# A helical minibinder against a TetR-type protein

A tyrosine on a short helix stood out in the binding site of the HTH tetR-type domain-containing protein from Enterobacterales, where it met both helices of a 65-residue minibinder. Nothing was tested at the bench: all structures and effects on binding were computed.

Target sequence: MVERDPQQGTSLTSTRARTRRLLIDTAMALFDGGAFPSVTEVAHAAQLSRATAYRYFPTQSALVSAIVTETLSPMRQWQPTEKESGARMEELIAFAFPKMLQHEGTLRAALHLSLTQWAQAQAPDALPVKEKLVRGNRKQLLQKVVEPLEKELPPALLNKVIYSLSLIYGSEIFLVMKDIWGCNDSELTEVAQWMAKAVINQARLEAGSTS

Starting binder: SKDEELKKRLAEVMEKFNKELEQVMEDYKKSGGAISEEEYNEALDEVAAKYKPELQQLYFDLYFN

Here is the predicted structure of the unmutated complex.
């Protein structure tokens, strides 16, 4: 006789999913509040054992990776509805920045780990360090934005646009605008929109003047 | 693909990590009180520390690039 207890099997799967979700939610709240917790500190805050927490997230990097991936998931799925690159960039910033600012602490934690990894790589015999701070699919998003410009701009100028927009689109701008200049979220977003327009307008001006 | 190779390596390292964690948990349970809770937690932390460099690099390569 073969018996499968659907509730027992589903209960174990549901329990693992709930435990993983609890760890993620607890970690996001702590990181977004400005803390920089270890795996065991998140476990304590979630009222879970260390053994349980390590099973899901063996390192702080694994935990931060999971919460960053979740934070950036809406952007990964984003598709432009506008046809012109300037309008696409405006659309992207308006869509993404509120979501990124909502989880600014999480994104700052990712920056912190990236800088720590860079510093460790400066030691003799250190393994190679990836210097680029990963923002999910920043390259892919900006490629969608500039796609209409591919037929308007020579490749070198298109690259300048992509690199300039990449300086604008990312959590790095939050550090500059907030920590140095004390700007609020609205001011930061307004300046980002203004710069994106300026970058694209300048590129079009240069392309029109090369005849 | 490179992403598939990294995911496979991550799965392999995670399997080894989980086996060592489970061994620590089993040793603690079977100790009958000979292993203190503090010693148990230290043993779990030592396993995590042992695997941290490789897991940290794999997670950065997969999710931060």
């Amino acid at each position: 006789m073969v018996e499968r207890d659907p509730q027992q099997g589903t209960s174990l799967t549901s329990t693992r999913a709930r435990t993983r979700r609890l760890l993620i939610d607890t970690a996001m709240a702590l990181f977004d509040g400005g803390a920089f917790p270890s795996v065991t500190e998140v476990a304590h805050a979630a009222q879970l054992s260390r053994a349980t927490a390590y099973r899901y997230f063996p390192t702080q990097s694994a935990l931060v990776s999971a919460i960053v991936t979740e934070t950036l998931s809406p952007m990964r799925q984003w598709q432009p509805t506008e046809k012109e690159s300037g309008a696409r960039m405006e659309e992207l910033i308006a869509f993404a920045f509120p979501k990124m600012l909502q989880h600014e602490g999480t994104l700052r934690a990712a920056l912190h780990l990236s800088l720590t990894q860079w510093a460790q790589a400066q030691a003799p015999d250190a393994l190679p360090v990836k210097e680029k701070l990963v923002r999910g699919n920043r390259k892919q998003l900006l490629q969608k934005v500039v796609e209409p410009l591919e037929k308007e701009l020579p490749p070198a100028l298109l690259n300048k646009v992509i690199y300039s927009l990449s300086l604008i689109y990312g959590s790095e701008i939050f550090l500059v605008m907030k920590d140095i200049w004390g700007c609020n979220d609205s001011e930061l977003t307004e300046v980002a929109q203004w710069m994106a327009k300026a970058v694209i307008n300048q590129a079009r001006l240069e392309a029109g003047s090369t005849s | 693909s490179k992403d598939e190779e990294l995911k496979k390596r991550l799965a392999e390292v995670m399997e080894k990590f989980n086996k060592e964690l489970e061994q620590v948990m089993e040793d603690y349970k079977k100790s009958g009180g000979a292993i203190s809770e503090e010693e148990y937690n230290e043993a779990l932390d030592e396993v995590a520390a042992k695997y941290k460099p490789e897991l940290q690099q794999l997670y950065f390569d997969l999710y931060f690039n």

Each round introduced one or two mutations into the reference, the best design up to that point, and was judged against it.

## The surface around Tyr54 and Arg50

Round 1 made A48L in the binder's second helix, where alanine had rested against the target's Tyr54. The mutation was predicted to be neutral and was not kept. Leucine retained that contact and reached the target's Pro58, but among several changes elsewhere, binder Gln57 lost its hydrogen bond to target Gln117. Gains and losses may have cancelled.

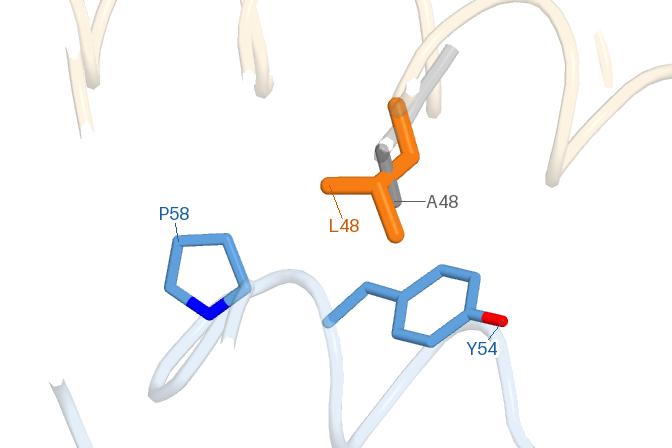
A48L beside target Tyr54 and Pro58, with the old side chain gray, the new one orange and target residues blue. The close-ups each come from a single predicted structure, whose polar contacts are dashed; the discussion ignores those that don't recur across predictions.

Round 2 combined N41H and D45L. Binder Asn41 and Asp45 had both lain against target Arg50, with the aspartate forming a salt bridge to it and a hydrogen bond to target Tyr54. The pair was predicted to be strongly deleterious, and the binder could not be placed reliably. Leucine could supply neither polar interaction, a likely cause, although the histidine may have contributed.

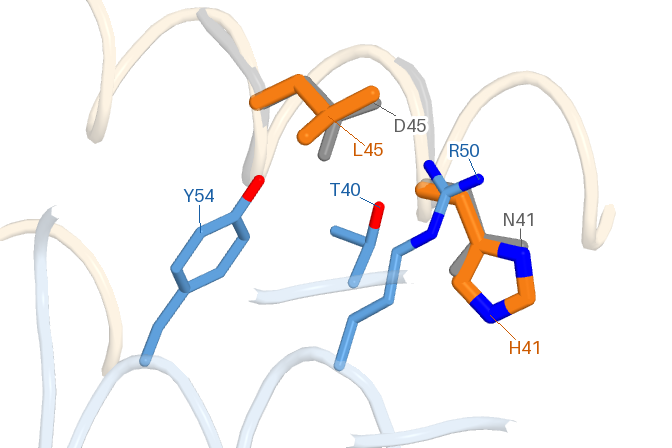
N41H and D45L, laid onto the reference pose, near target Thr40, Arg50 and Tyr54.

In round 3, D45F alone replaced that partner of Arg50 and Tyr54. The predicted effect was again strongly deleterious, with no dependable binding arrangement. An aromatic ring can stack against arginine, but here it apparently could not stand in for a compact carboxylate that paired with the charge and accepted a hydrogen bond.

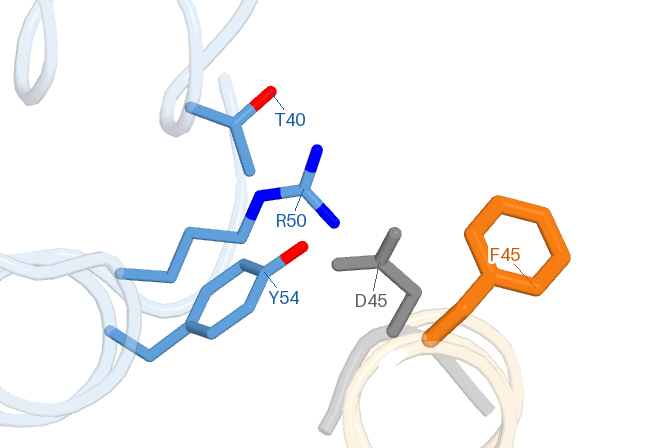
D45F, laid onto the reference pose, with target Thr40, Arg50 and Tyr54.

Round 4 changed the same aspartate by D45S and added D61Q at a binder residue that had grazed target Lys130. This too was predicted to be strongly deleterious, leaving the binder's position uncertain. Serine, though polar, was probably too short and lacked the charge to engage Arg50. D61Q was not tested separately, but loss of Asp45 was common to rounds 2 to 4.

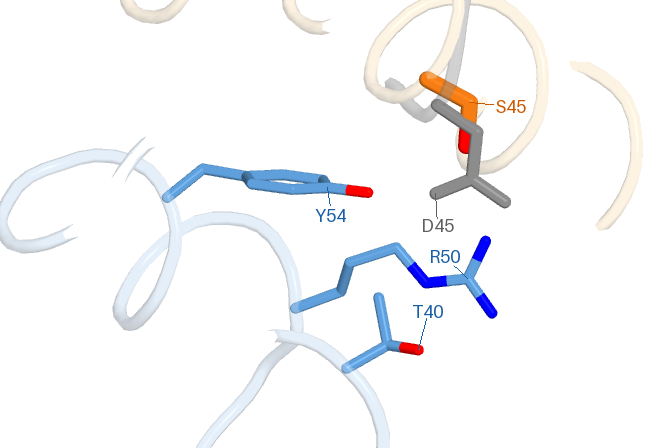
D45S beside target Thr40, Arg50 and Tyr54.

## The patch from Tyr54 to Pro58

Round 5 paired M14Y, at a first-helix methionine touching target Pro58, with Y63I, at a second-helix tyrosine touching target Ser65. Together they were predicted to be neutral. The new tyrosine kept Pro58 and hydrogen-bonded to the backbone of target Arg55, while the isoleucine met target Val64 and Ser65. However, the binder shifted and its Phe64 left those last two residues, suggesting that contacts had merely been traded.

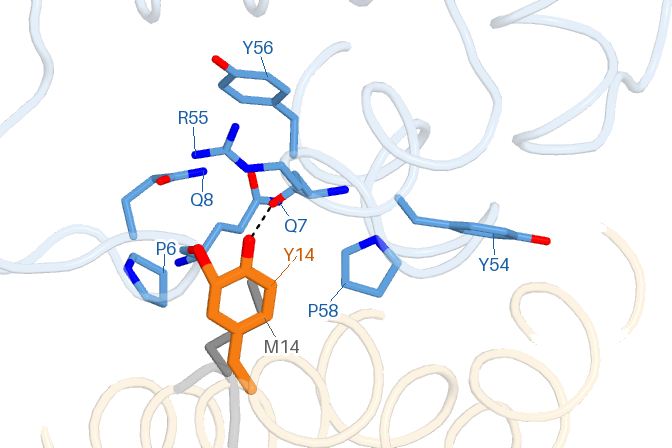
M14Y with nearby target residues, including Tyr54, Arg55 and Pro58.

In round 6, A48L, facing target Tyr54, was joined by Q57E, which altered the binder's hydrogen-bond partner for target Gln117. The prediction was neutral, so the starting design remained the reference. Leucine again reached Pro58, whereas the glutamate found no lasting contact. As A48L had also been neutral alone, glutamine at position 57 seemed dispensable in that background.

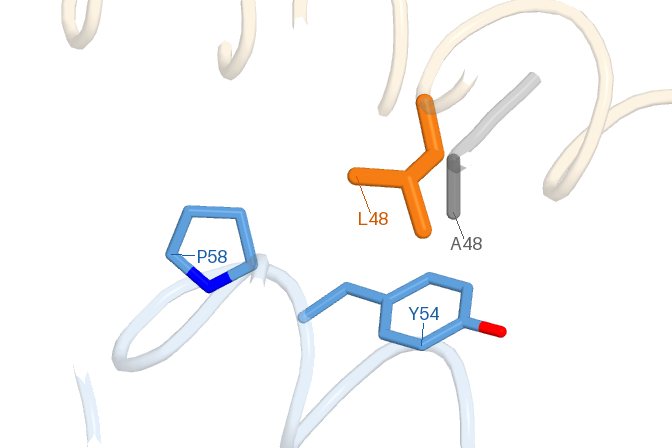
A48L against target Tyr54 and Pro58.

Round 7 brought together D3E and A48V. Binder Asp3 had made no persistent contact, and Ala48 had faced target Tyr54. The combination was predicted to be beneficial and became the reference. Glu3 still had no regular partner and Val48 still touched Tyr54, so the contacts did not explain the gain, and neither mutation could be credited alone.

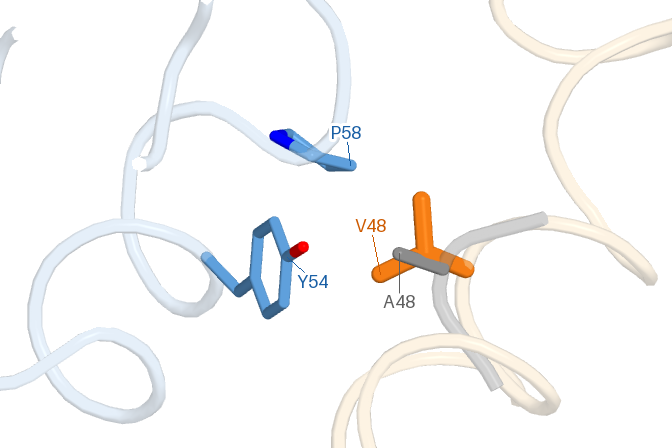
A48V against target Tyr54 and Pro58.

Round 8 applied V48Y to the valine now lying against target Tyr54. It was predicted to be strongly deleterious, and no trustworthy placement of the binder emerged. Alanine, valine and leucine had all been accommodated, so the long, rigid tyrosine probably exceeded the available space.

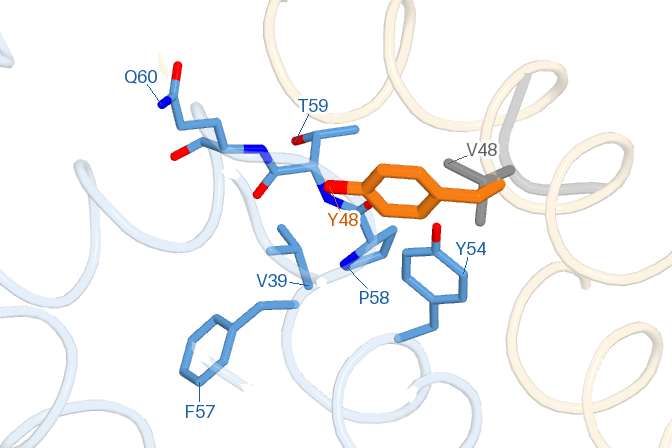
V48Y, laid onto the reference pose, among target residues including Tyr54, Phe57 and Pro58.

Round 9 tested V13L with L55F. Binder Val13 had lacked a stable target contact, while Leu55 had leaned on target Pro58. The predicted result was neutral, and neither was retained. Leu13 remained unengaged and Phe55 took over the proline contact, while binder Phe64 slipped away from target Val64. The proline seemed to accept an aliphatic or an aromatic neighbour about equally.

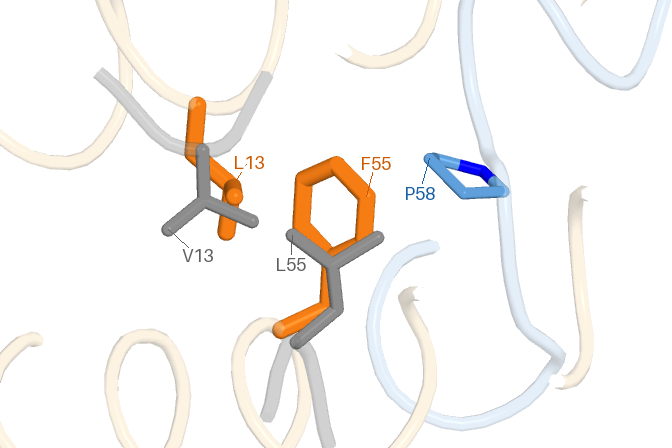
L55F and V13L, shown with target Pro58.

## The helix bearing Ser61 and Ser65, and its surroundings

In round 10, F64L replaced a ring near the binder's C terminus that had touched target Val64, Ser65 and Ala110. Predicted to be beneficial, it was carried forward. Leucine kept Val64 and Ser65 and exchanged Ala110 for target Val68, while binder Tyr59 gained contact with target Ser61. The smaller, branched side chain may have fitted more closely along this one target helix.

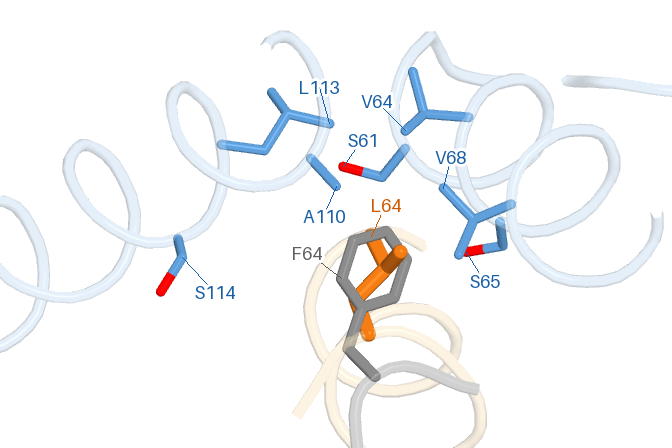
F64L among target residues including Val64, Ser65, Val68 and Ala110.

Round 11 made Q56S, shortening a binder side chain that had only brushed target Ser61 and Gln120. This was also predicted to be beneficial and entered the reference. The serine made just glancing contact with target Thr59 and Ser61, but binder Tyr59 gained a backbone hydrogen bond to target Ser65. The benefit may therefore have been indirect, arising from how the helix settled.

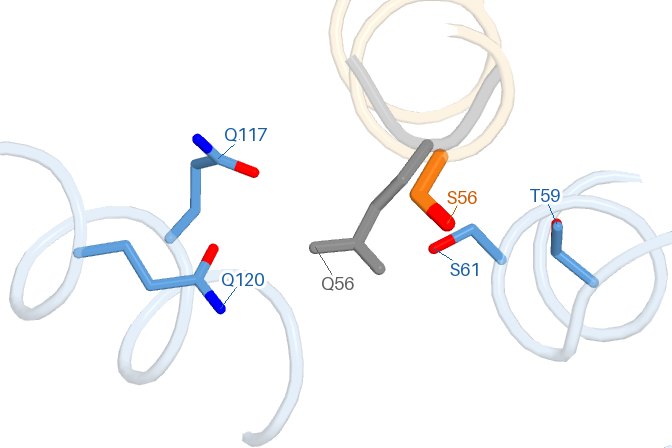
Q56S near target Thr59, Ser61, Gln117 and Gln120.

Round 12 combined V48Y, opposite target Tyr54, with L62E, at a leucine whose backbone had hydrogen-bonded to target Arg135. The pair was predicted to be strongly deleterious and gave no reliable model of the complex. V48Y had done the same alone, so crowding near Tyr54 was a plausible cause, and the effect of the glutamate remained unknown.

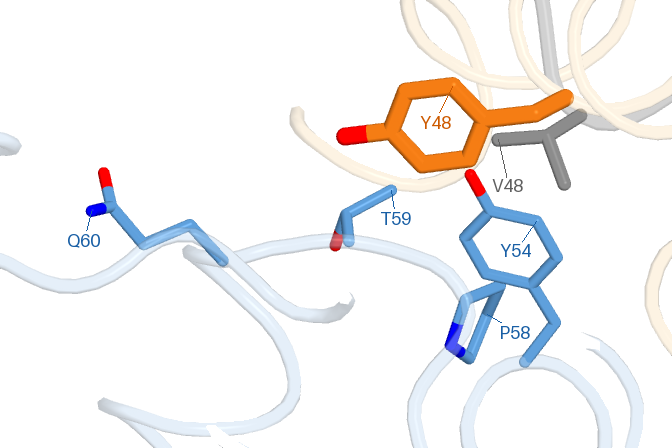
V48Y beside target Tyr54, Pro58, Thr59 and Gln60.

Round 13 introduced D61E and L62V. Binder Asp61 had skimmed target Leu133 and Arg135, and Leu62 had held the backbone hydrogen bond to Arg135. The predicted effect was deleterious. Glu61 only grazed target Val129, Val62 had no lasting contact, and the bond from binder Tyr59 to target Ser65 disappeared. Valine's low helix propensity may have disturbed this stretch, though the two mutations were not separated.

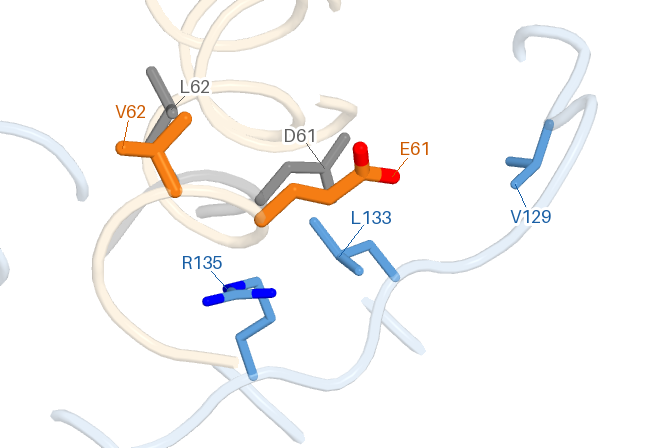
D61E and L62V near target Val129, Leu133 and Arg135.

In round 14, S56Y replaced the serine lying loosely beside target Thr59 and Ser61. It was predicted to be neutral, and serine stayed. Tyrosine pressed against both residues and made a backbone hydrogen bond to Ser61, while binder Phe60 reached target Leu113. Since a large ring did about as well as serine, small size alone was unlikely to explain the earlier advantage over glutamine.

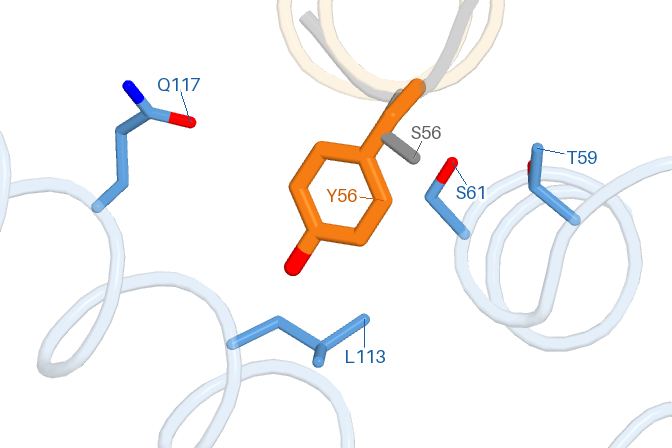
S56Y with target Thr59, Ser61, Leu113 and Gln117.

Round 15 made Y59L, where the binder's tyrosine had covered target Ser61 and Ala62 and formed a backbone hydrogen bond to Ser65. The mutation was predicted to be deleterious. Leucine preserved the packing, but the hydrogen bond was lost. The ring may have helped to position the main chain, an example of how a side chain can influence a bond it does not itself make.

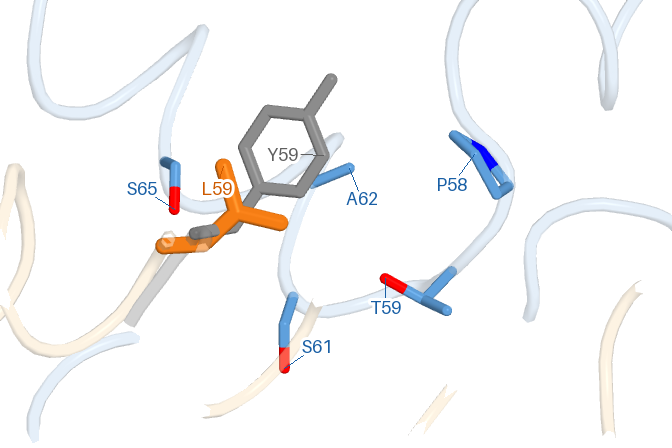
Y59L along the target surface, including Ser61, Ala62 and Ser65.

## The loop from Glu131 to Arg135

Round 16 paired K2I with V48A. Binder Lys2 had made faint contact with target Glu131 and Leu133, and Val48 had sat against target Tyr54. The pair was predicted to be beneficial and became the reference. Ile2 nestled against target Glu131, Lys132 and Leu133, the restored alanine kept Tyr54, and binder Tyr59 reached target Pro58. Nonpolar packing against the loop was a plausible source of the gain, but neither mutation was tested alone.

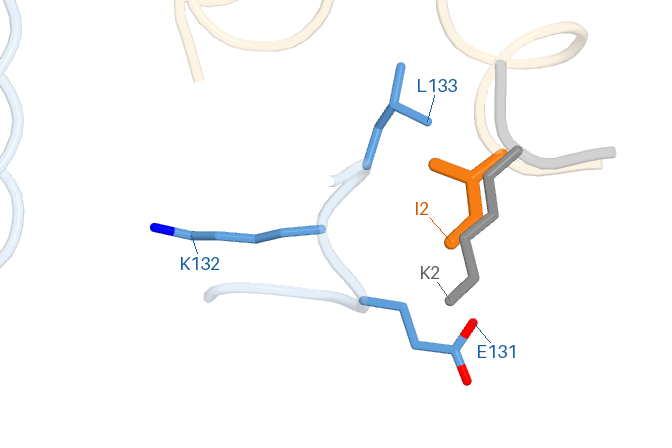
K2I beside target Glu131, Lys132 and Leu133.

Round 17 combined L62Y and Y63M. In this reference, binder Leu62 had lightly touched target Leu133 and Arg135, while Tyr63 had lain against target Ser65 with a backbone hydrogen bond to Arg135. The change was predicted to be strongly deleterious. Tyr62 met Arg135 and Met63 reached target Val64, Ser65 and Ala110, but the hydrogen bond vanished. Binder Ile2 also lost Glu131, Glu3 lost Leu133, and Tyr59 lost Pro58. The new packing may have pulled the binder out of register with the loop, through either mutation or both.

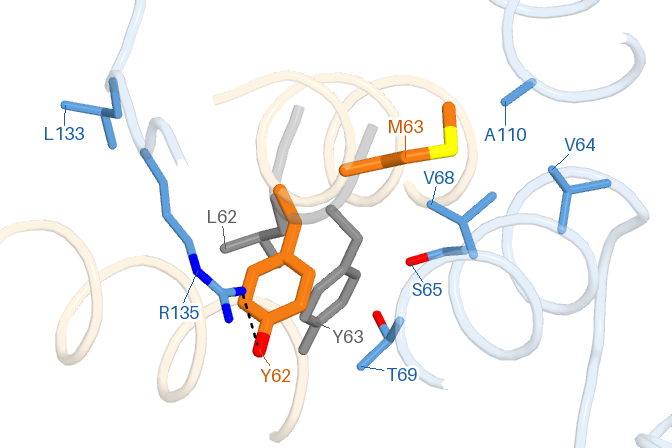
L62Y and Y63M among target residues including Val64, Ser65, Ala110 and Arg135.

## The whole interface

The best design came from round 16 and was predicted to be far better than the start. It carried K2I, D3E, Q56S and F64L, with position 48 back at alanine.

Final binder: SIEEELKKRLAEVMEKFNKELEQVMEDYKKSGGAISEEEYNEALDEVAAKYKPELSQLYFDLYLN

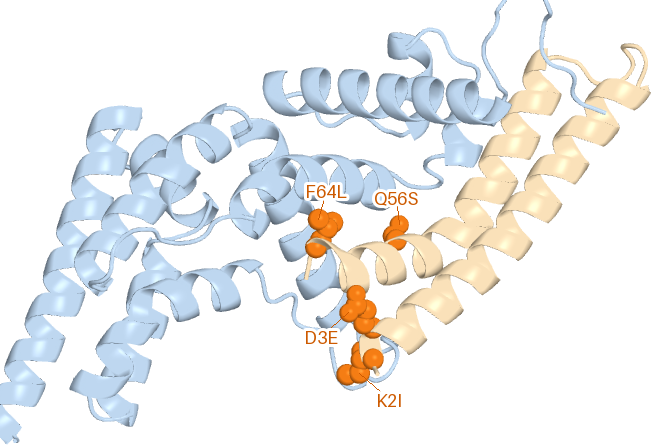
The final complex, with the target pale blue, the binder pale orange and side chains that differ from the start as orange spheres.

Most clearly, the predictions favored an aspartate at binder position 45, engaging both Arg50 and Tyr54 of the target. Around it, binder Met14, Phe17, Leu21, Leu44 and Leu55 formed a nonpolar cover for target Tyr54 and Pro58, with aromatic replacements tolerated at 14 and 55. Position 48 suited alanine or a modest aliphatic side chain.

Farther along the binder, the predictions favored tyrosine at 59 and leucine at 64 against the target's Ser61 to Val68 stretch, and serine or tyrosine at 56. The best design met the target loop with Ile2, Glu3 and Leu6 at one end of its chain, and with hydrogen bonds from Tyr63 and Asn65 at the other.

The changes to avoid were loss of the carboxylate at 45, tyrosine at 48, leucine at 59, and the paired substitutions across 61 to 63 that cost backbone hydrogen bonds. Added contact alone was a poor guide, since larger side chains often touched more of the target without improving predicted binding.